Q: The target is a STAS domain-containing protein from Nitrospiria, possibly just one domain of it: MYCEQRVRNGTTILECFGRFDETDTNQFVQTLEQLQGQGIRDIILNLSPVYYLDPKVVNLLIFAQQFIQANAGTISLVSPLSSVRNELIRGNIHNTIPTFESLYDAMHRPHSAYAECSS

The starting binder is a nanobody, numbered sequentially along its chain: QVQLQESGGGLVQPGGSLRLSCAASGTTNSSKFMGWYRQAPGKERELVASINNNGFELYAESVEGRFTISRDNVKNTLYLQMNSLKPEDTAMYYCRDFITGSWGQGTQVTVSS

Modelled complex:
Amino acid sequence: MYCEQRVRNGTTILECFGRFDETDTNQFVQTLEQLQGQGIRDIILNLSPVYYLDPKVVNLLIFAQQFIQANAGTISLVSPLSSVRNELIRGNIHNTIPTFESLYDAMHRPHSAYAECSS
Amino acid sequence: QVQLQESGGGLVQPGGSLRLSCAASGTTNSSKFMGWYRQAPGKERELVASINNNGFELYAESVEGRFTISRDNVKNTLYLQMNSLKPEDTAMYYCRDFITGSWGQGTQVTVSS
Repeated sequence: MYCEQRVRNGTTILECFGRFDETDTNQFVQTLEQLQGQGIRDIILNLSPVYYLDPKVVNLLIFAQQFIQANAGTISLVSPLSSVRNELIRGNIHNTIPTFESLYDAMHRPHSAYAECSS
Repeated sequence: QVQLQESGGGLVQPGGSLRLSCAASGTTNSSKFMGWYRQAPGKERELVASINNNGFELYAESVEGRFTISRDNVKNTLYLQMNSLKPEDTAMYYCRDFITGSWGQGTQVTVSS
């Protein structure tokens, strides 16, 4: 797997390509630590260029959310309608991490008082 | 803030076992999301295992099935049970509190072939 960090309209996006599997764990955790060291608290993890996702990666995504939340940050996912999305659903990620079908939807989330923050 | 003290490191033969301890003192509420890291000579520090407030555990691929992380909430102590040790497990092992970002001073584990 290969990831790029981008900034669009003040939002940090981590865009990942290729296959995402358990061999990526150390590098992915190091990336999260680098973002923390840079003071970046809020990210969008764009998985739309990922064509394969190992079921064990679900555990790494759960860690990523907890790691970012521990630093008072937020994480959102972008996942296309594909086999990758099915694997995230099997892992209950859609109920754990806010997940969107497009980068546009993830960047334009409603920020409203009627939507209670329950976390 | 939180102070972390590791112990339990030492010299052990391949196939042996060690149990590391990390005692947390100070603000106890922040010790609920913790982990173990290691740094071998000439390598970057890497995550070995973590445990969150709900008991969710994450392991590095290289230690899965051999190492077990656990926590005693009464003693505010984090443990790492290391079984089937290999020479590549030789490193300085550090405890981390993810809430405060605090690190321990480290404890050396040496697996001699």

Where do they meet?

A: On a helical face of the target, where hydrophobic Val29, Leu60, Ile62, Phe63 and Phe67 lie among polar residues such as Glu33, Gln36, Asn59 and Gln66. All structures and binding changes here are computed by a prediction model, not measured.

Q: The binder's Phe33 in CDR1 packs against target Phe63, Gln66 and Phe67, and its Leu58 in CDR2 against Asn59, Leu60 and Phe63. Do F33L and L58M reduce predicted affinity?

A: Yes, sharply. No reliable pose emerges. Losing a ring and a branched side chain may loosen the fit around target Phe63.

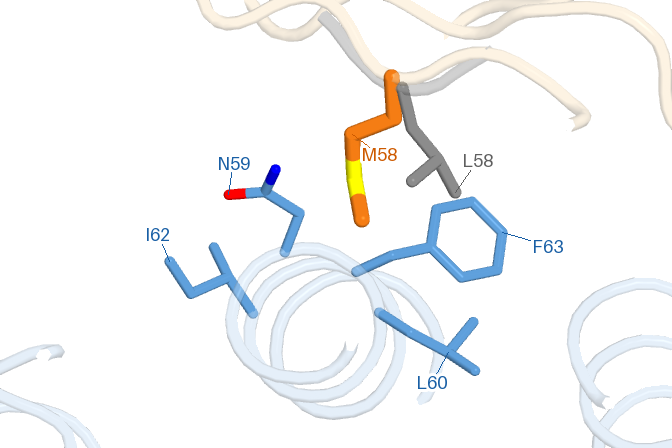
L58M laid onto the earlier pose, with the old side chain gray, the new one orange, and target Asn59, Leu60, Ile62 and Phe63 blue. Here and below, any dashes link polar atoms that lie close in one sampled model; the text counts only contacts that most of the models share.

Q: The binder's Phe98 in CDR3 rests on target Phe63 and Phe67. If I introduce F98L with L58P, giving up the leucine beside Leu60, does predicted binding go down?

A: Yes, it drops steeply, with no dependable pose. Proline lacks leucine's reach and may distort the backbone.

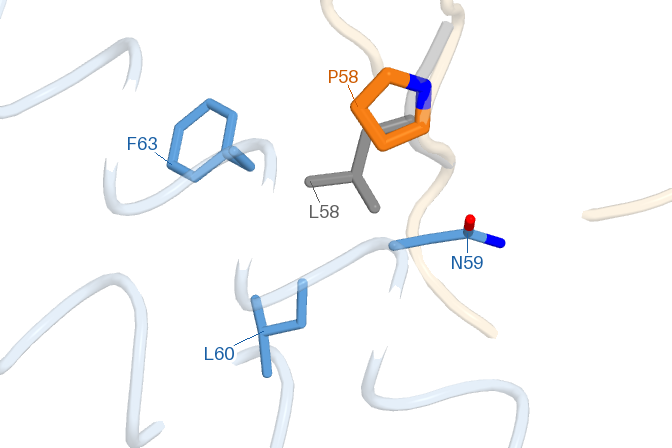
L58P laid onto the earlier pose, near target Asn59, Leu60 and Phe63.

Q: The binder's Phe56 in CDR2 lies against target Asn59 and Ile62. Would F56R, with F98A at the ring contacting Phe63 and Phe67, tighten or loosen the modelled grip?

A: Loosen it greatly, leaving the placement uncertain. Alanine may leave a hollow, while arginine brings charge near a hydrophobic side chain.

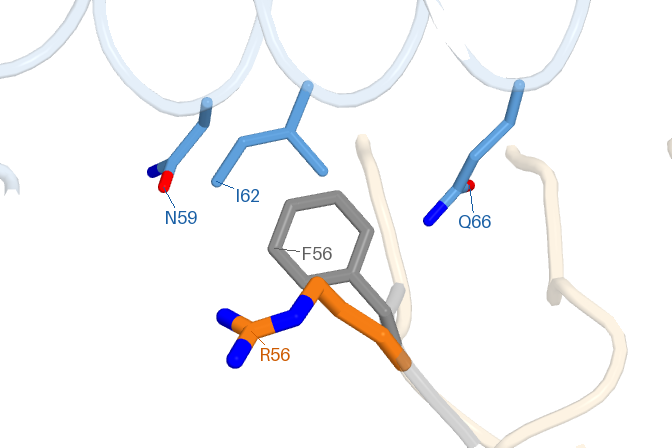
F56R laid onto the earlier pose, near target Asn59, Ile62 and Gln66.

Q: The binder's Arg96 in CDR3 forms a salt bridge with target Glu33 and a hydrogen bond to Gln36. What's the predicted outcome of R96M, with F33L at the ring beside Phe63?

A: A large reduction, without a trustworthy pose. Methionine cannot supply either polar interaction, though the lost ring could also matter.

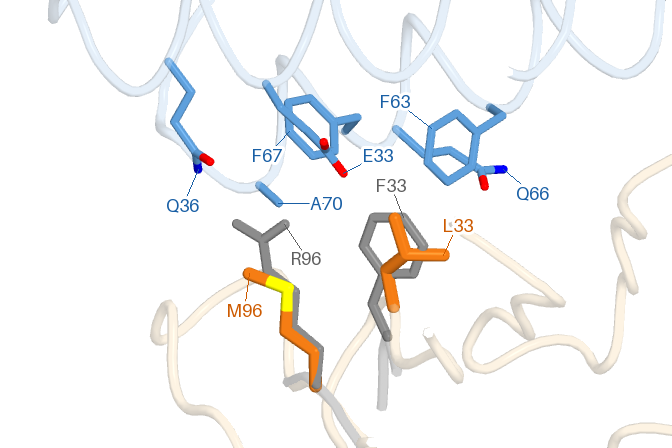
F33L and R96M laid onto the earlier pose, near target Glu33, Gln36, Phe63, Gln66, Phe67 and Ala70.

Q: The binder's Ser50 in CDR2 sits against target Phe63. Identify the predicted impact of S50T plus R96F, which replaces target Glu33's partner.

A: Binding strength decreases greatly, and the model settles on no pose. Phenylalanine cannot balance Glu33's charge, and threonine's methyl may crowd Phe63.

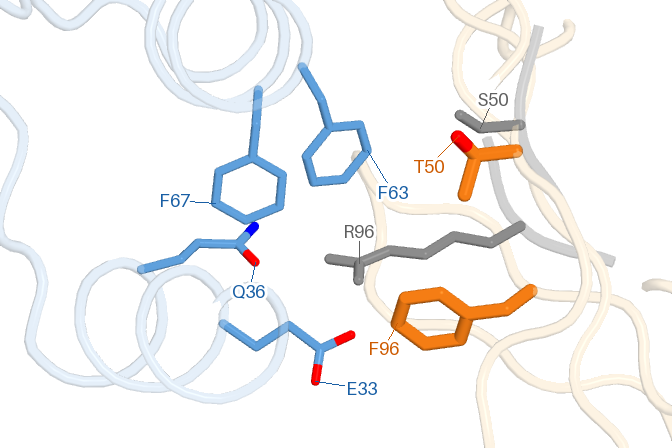
R96F and S50T, with target Glu33, Gln36, Phe63 and Phe67.

Q: Binder Leu58 and Phe98 both contact target Phe63. Does pairing L58M with F98L reduce predicted affinity?

A: Yes, heavily, and no convincing pose remains. Both replacements are hydrophobic, which suggests that shape matters too.

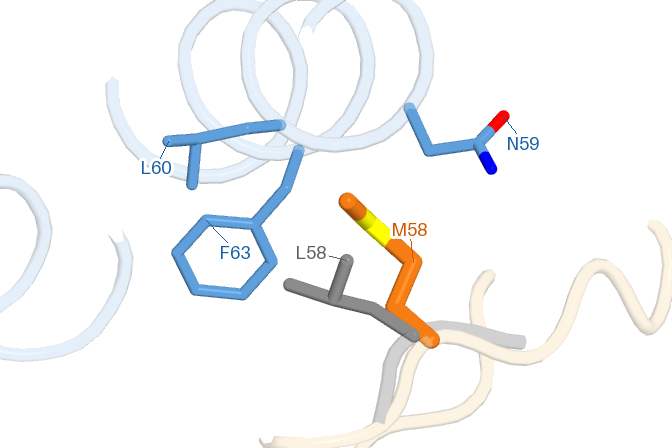
L58M laid onto the earlier pose, beside target Asn59, Leu60 and Phe63.

Q: Binder Phe56 packs against target Asn59 and Ile62, while Ile99 in CDR3 only grazes Ala70. If I introduce F56N and I99N, does predicted binding go down?

A: No, it goes up, and this variant becomes the current lead. The binder's Asn56 hydrogen-bonds to target Asn59, while Asn99 still just grazes Ala70. Binder Asn53 now packs against target Gln66 and hydrogen-bonds to it, including through the backbone. Amides plausibly suit this polar edge, though neither replacement can be credited alone.

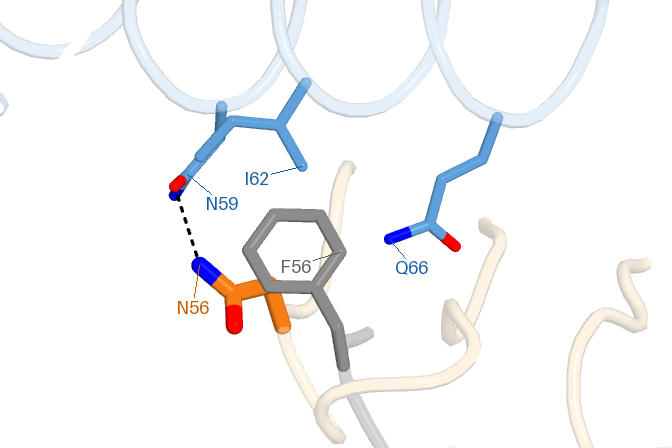
F56N, with target Asn59, Ile62 and Gln66.

Q: On that lead, would N53H, at the CDR2 contact with target Gln66, and F98L, beside Phe63 and Phe67, tighten or loosen the modelled grip?

A: Neither, likely, so the lead stands. The binder's His53 makes no lasting contact and Leu98 keeps only Phe67, but its Asn52 regains a hydrogen bond to target Gln66, which may compensate. In this setting, leucine at 98 is tolerated.

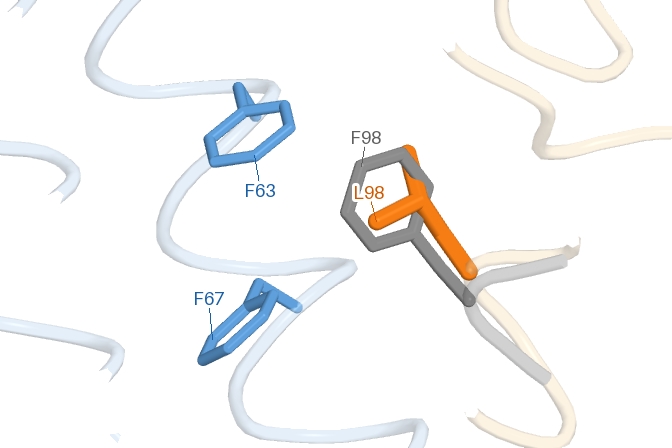
F98L, with target Phe63 and Phe67.

Q: What's the predicted outcome of F33L with R96Y, where the old binder residues contact target Phe63, Gln66 and Phe67, and pair with Glu33, respectively?

A: A large reduction. Binder Leu33 retains only Phe63, and Tyr96 finds no steady partner. The binder also loses Tyr37's packing on target Glu33 and Asn53's hydrogen bonds to Gln66, suggesting that the disruption spreads across the site.

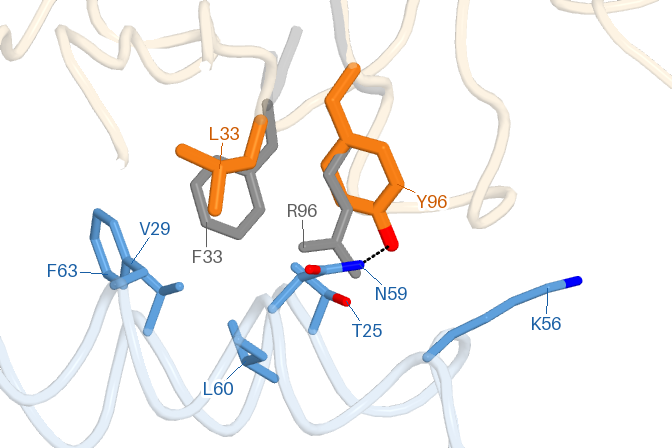
F33L and R96Y with the old binder laid onto the new pose, showing target Thr25, Val29, Lys56, Asn59, Leu60 and Phe63.

Q: Binder Glu57 in CDR2 has a backbone hydrogen bond to target Asn59, and Arg96 pairs with Glu33. Identify the predicted impact of E57T plus R96W.

A: Binding strength decreases sharply, with no reliable pose. Threonine could in principle keep a backbone bond, so the missing positive charge is the likelier cause.

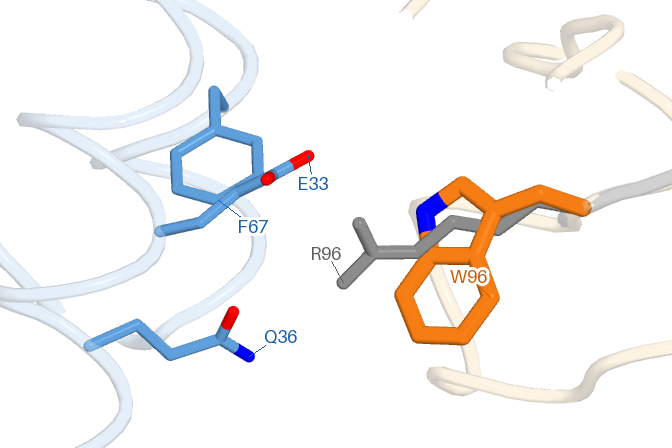
R96W laid onto the earlier pose, near target Glu33, Gln36 and Phe67.

Q: Binder Phe33 and Asn53 both contact target Gln66, and Phe33 also reaches Phe63 and Phe67. Do F33I and N53Y reduce predicted affinity?

A: Yes, greatly. The binder's Ile33 touches only Gln66, and Tyr53 holds no stable contact. Since His53 also let go of Gln66 at little apparent cost, the lost aromatic packing seems more important.

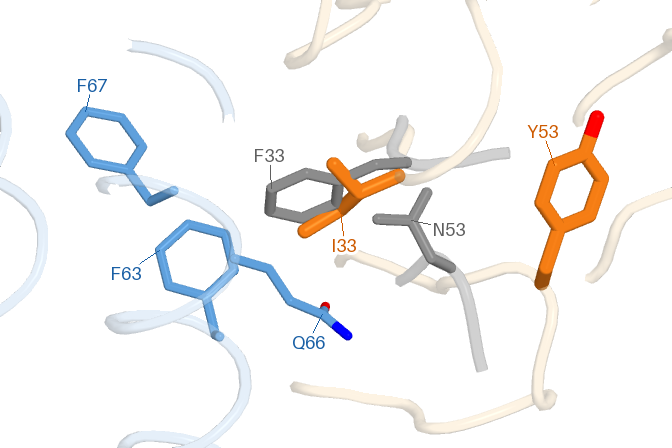
F33I and N53Y, with target Phe63, Gln66 and Phe67.

Q: Binder Asn53 hydrogen-bonds to target Gln66, while Gly101 in CDR3 has no regular partner. If I introduce N53Q and G101N, does predicted binding go down?

A: No, it goes up, making this the current lead. The binder's Gln53 has no persistent contact, and Asn101 merely brushes target Gln36. The contacts don't explain the gain.

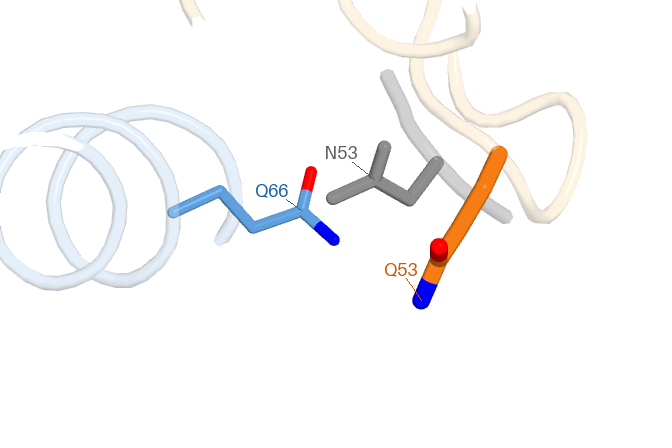
N53Q, with target Gln66.

Q: Binder Ser50 lies against target Phe63, while Asn54 in CDR2 makes no steady contact. Would S50Q with N54K tighten or loosen the modelled grip?

A: Loosen it severely, leaving no credible pose. Glutamine may be too large for the space beside Phe63, although lysine's role is unresolved.

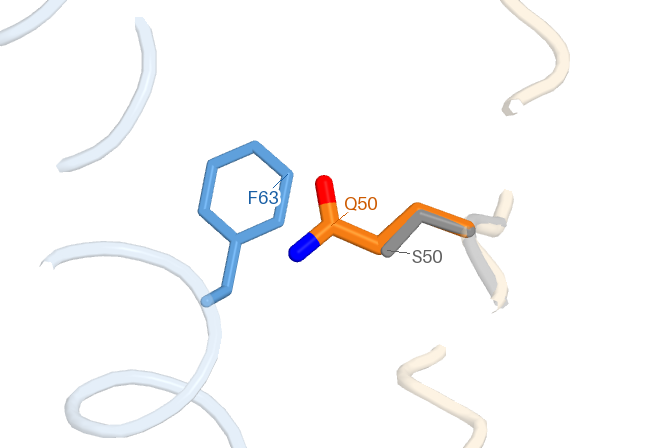
S50Q laid onto the earlier pose, beside target Phe63.

Q: Binder Leu58 now touches target Thr25 as well as Asn59, Leu60 and Phe63, and Phe33 keeps Phe63, Gln66 and Phe67. What's the predicted outcome of F33Y with L58G?

A: A large reduction, and the nanobody docks differently. Its Tyr33 packs against target Phe17 and Tyr51 and hydrogen-bonds to Pro49's backbone, while Gly58 skims Leu81, Ser82 and Ser83. Removing the leucine and adding a hydroxyl probably spoils the original hydrophobic fit.

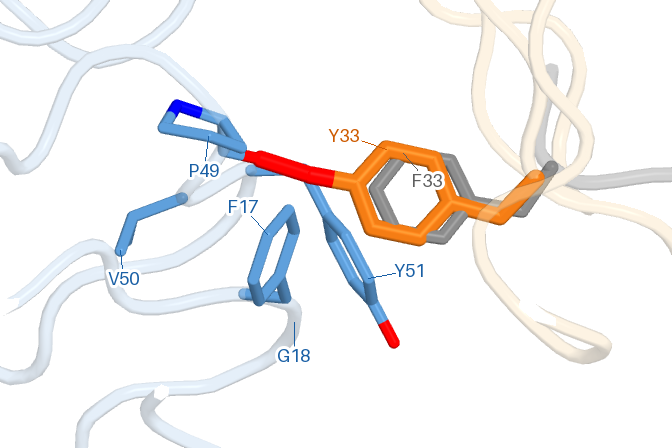
F33Y with the old binder laid onto the new pose, showing target Phe17, Gly18, Pro49, Val50 and Tyr51.

Q: Binder Glu57 now only brushes target Asn59, and Phe98 rests on Phe63 and Phe67. Identify the predicted impact of E57Y plus F98W.

A: Binding strength decreases. Both new residues keep the old partners, so the contacts offer no clear explanation. Tryptophan may simply fit less neatly.

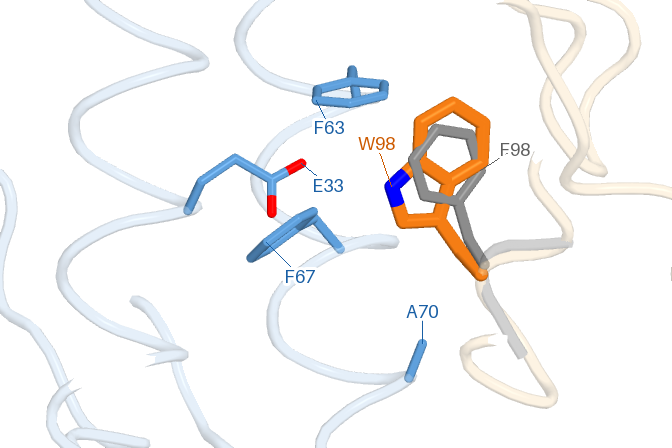
F98W, with target Glu33, Phe63, Phe67 and Ala70.

Q: Binder Ser50 and Phe98 both touch target Phe63, and Phe98 also meets Phe67. Do S50G and F98L reduce predicted affinity?

A: Yes, greatly. Binder Gly50 hardly reaches Phe63, and Leu98 keeps only Phe67. The binder also loses packing from Tyr37 to target Glu33, Leu47 to Phe63 and Leu58 to Asn59. It gains a backbone hydrogen bond from Leu47 to target Asn26 and a salt bridge from Glu64 to target Lys56, but these apparently cannot offset the thinner cover over Phe63.

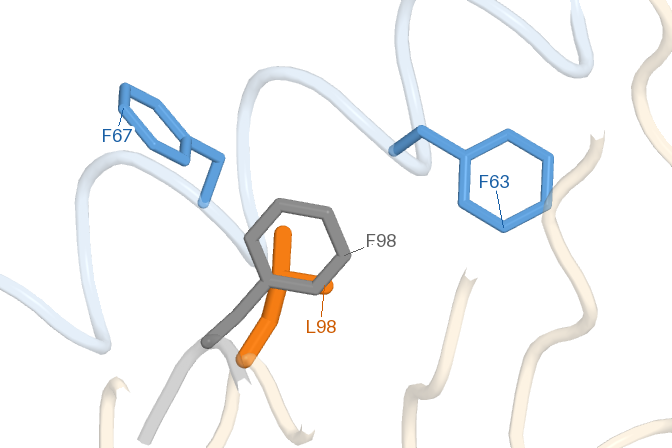
F98L, beside target Phe63 and Phe67.

Q: In CDR2, binder Asn52 packs against and hydrogen-bonds to target Gln66, and Asn56 now rests on Ile62. If I introduce N52V and N56F, does predicted binding go down?

A: Yes, it drops. Binder Val52 packs against target Ile62, Phe63 and Gln66, while Phe56 stays on Ile62. Binder Gln53 gains packing and a backbone hydrogen bond with target Gln66, and Glu57 a backbone bond to Asn59. Despite these additions, this edge may prefer amides to hydrophobic side chains.

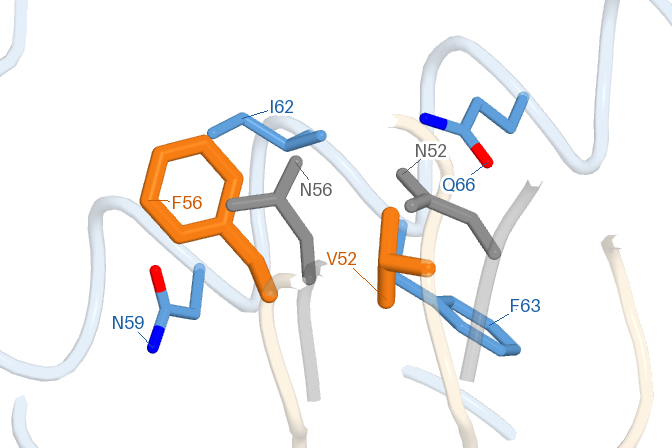
N52V and N56F, with target Asn59, Ile62, Phe63 and Gln66.

Q: Binder Leu58 spans target Thr25, Asn59, Leu60 and Phe63, and Phe98 spans Phe63 and Phe67. Would L58T with F98V tighten or loosen the modelled grip?

A: Loosen it greatly. Binder Thr58 trades its packing for a hydrogen bond to target Asn59's backbone, Val98 keeps only Phe67, and Tyr37 stops packing on target Glu33. Both shorter side chains seem unable to reach Phe63.

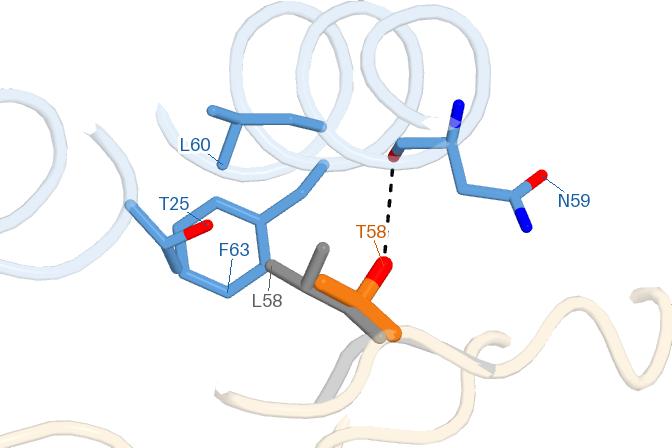
L58T, with target Thr25, Asn59, Leu60 and Phe63.

Q: Which design comes out best overall?

A: The one carrying F56N, I99N, N53Q and G101N, predicted to bind far better than the start, with a confidently modelled interface: QVQLQESGGGLVQPGGSLRLSCAASGTTNSSKFMGWYRQAPGKERELVASINQNGNELYAESVEGRFTISRDNVKNTLYLQMNSLKPEDTAMYYCRDFNTNSWGQGTQVTVSS

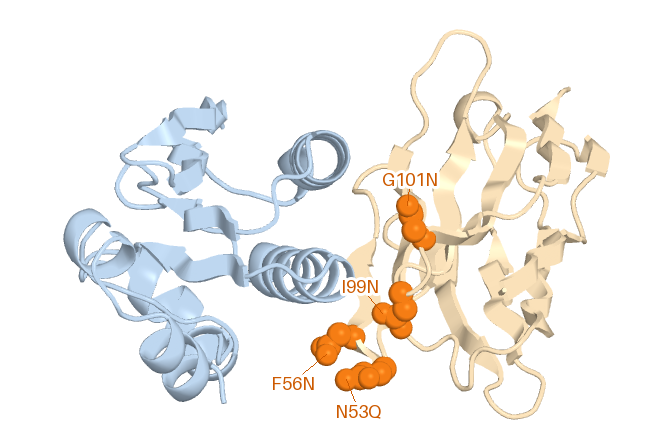
The final complex, with the target pale blue, the binder pale orange and side chains that differ from the start as orange spheres.

Q: What does this target want from a binder?

A: The predictions favor a close fit around target Phe63 and Phe67: phenylalanine at binder positions 33 and 98, leucine at 58 and a small serine at 50, supported by framework Leu47. They also favor binder Arg96 facing target Glu33, with framework Tyr37 hydrogen-bonding to the same glutamate. At the edges they favor amides, namely binder Asn52 by target Gln66 and Asn56 by Ile62, along with Gln53, Asn99 and Asn101, whose roles are unclear.

Because replacements came in pairs, individual contributions remain inferences. The predictions argue against removing the positive charge at binder 96, resizing Ser50, replacing Phe33 or Leu58, or making CDR2's polar edge more hydrophobic. Leucine at 98 is tolerated in just one pairing, so phenylalanine remains the safer choice.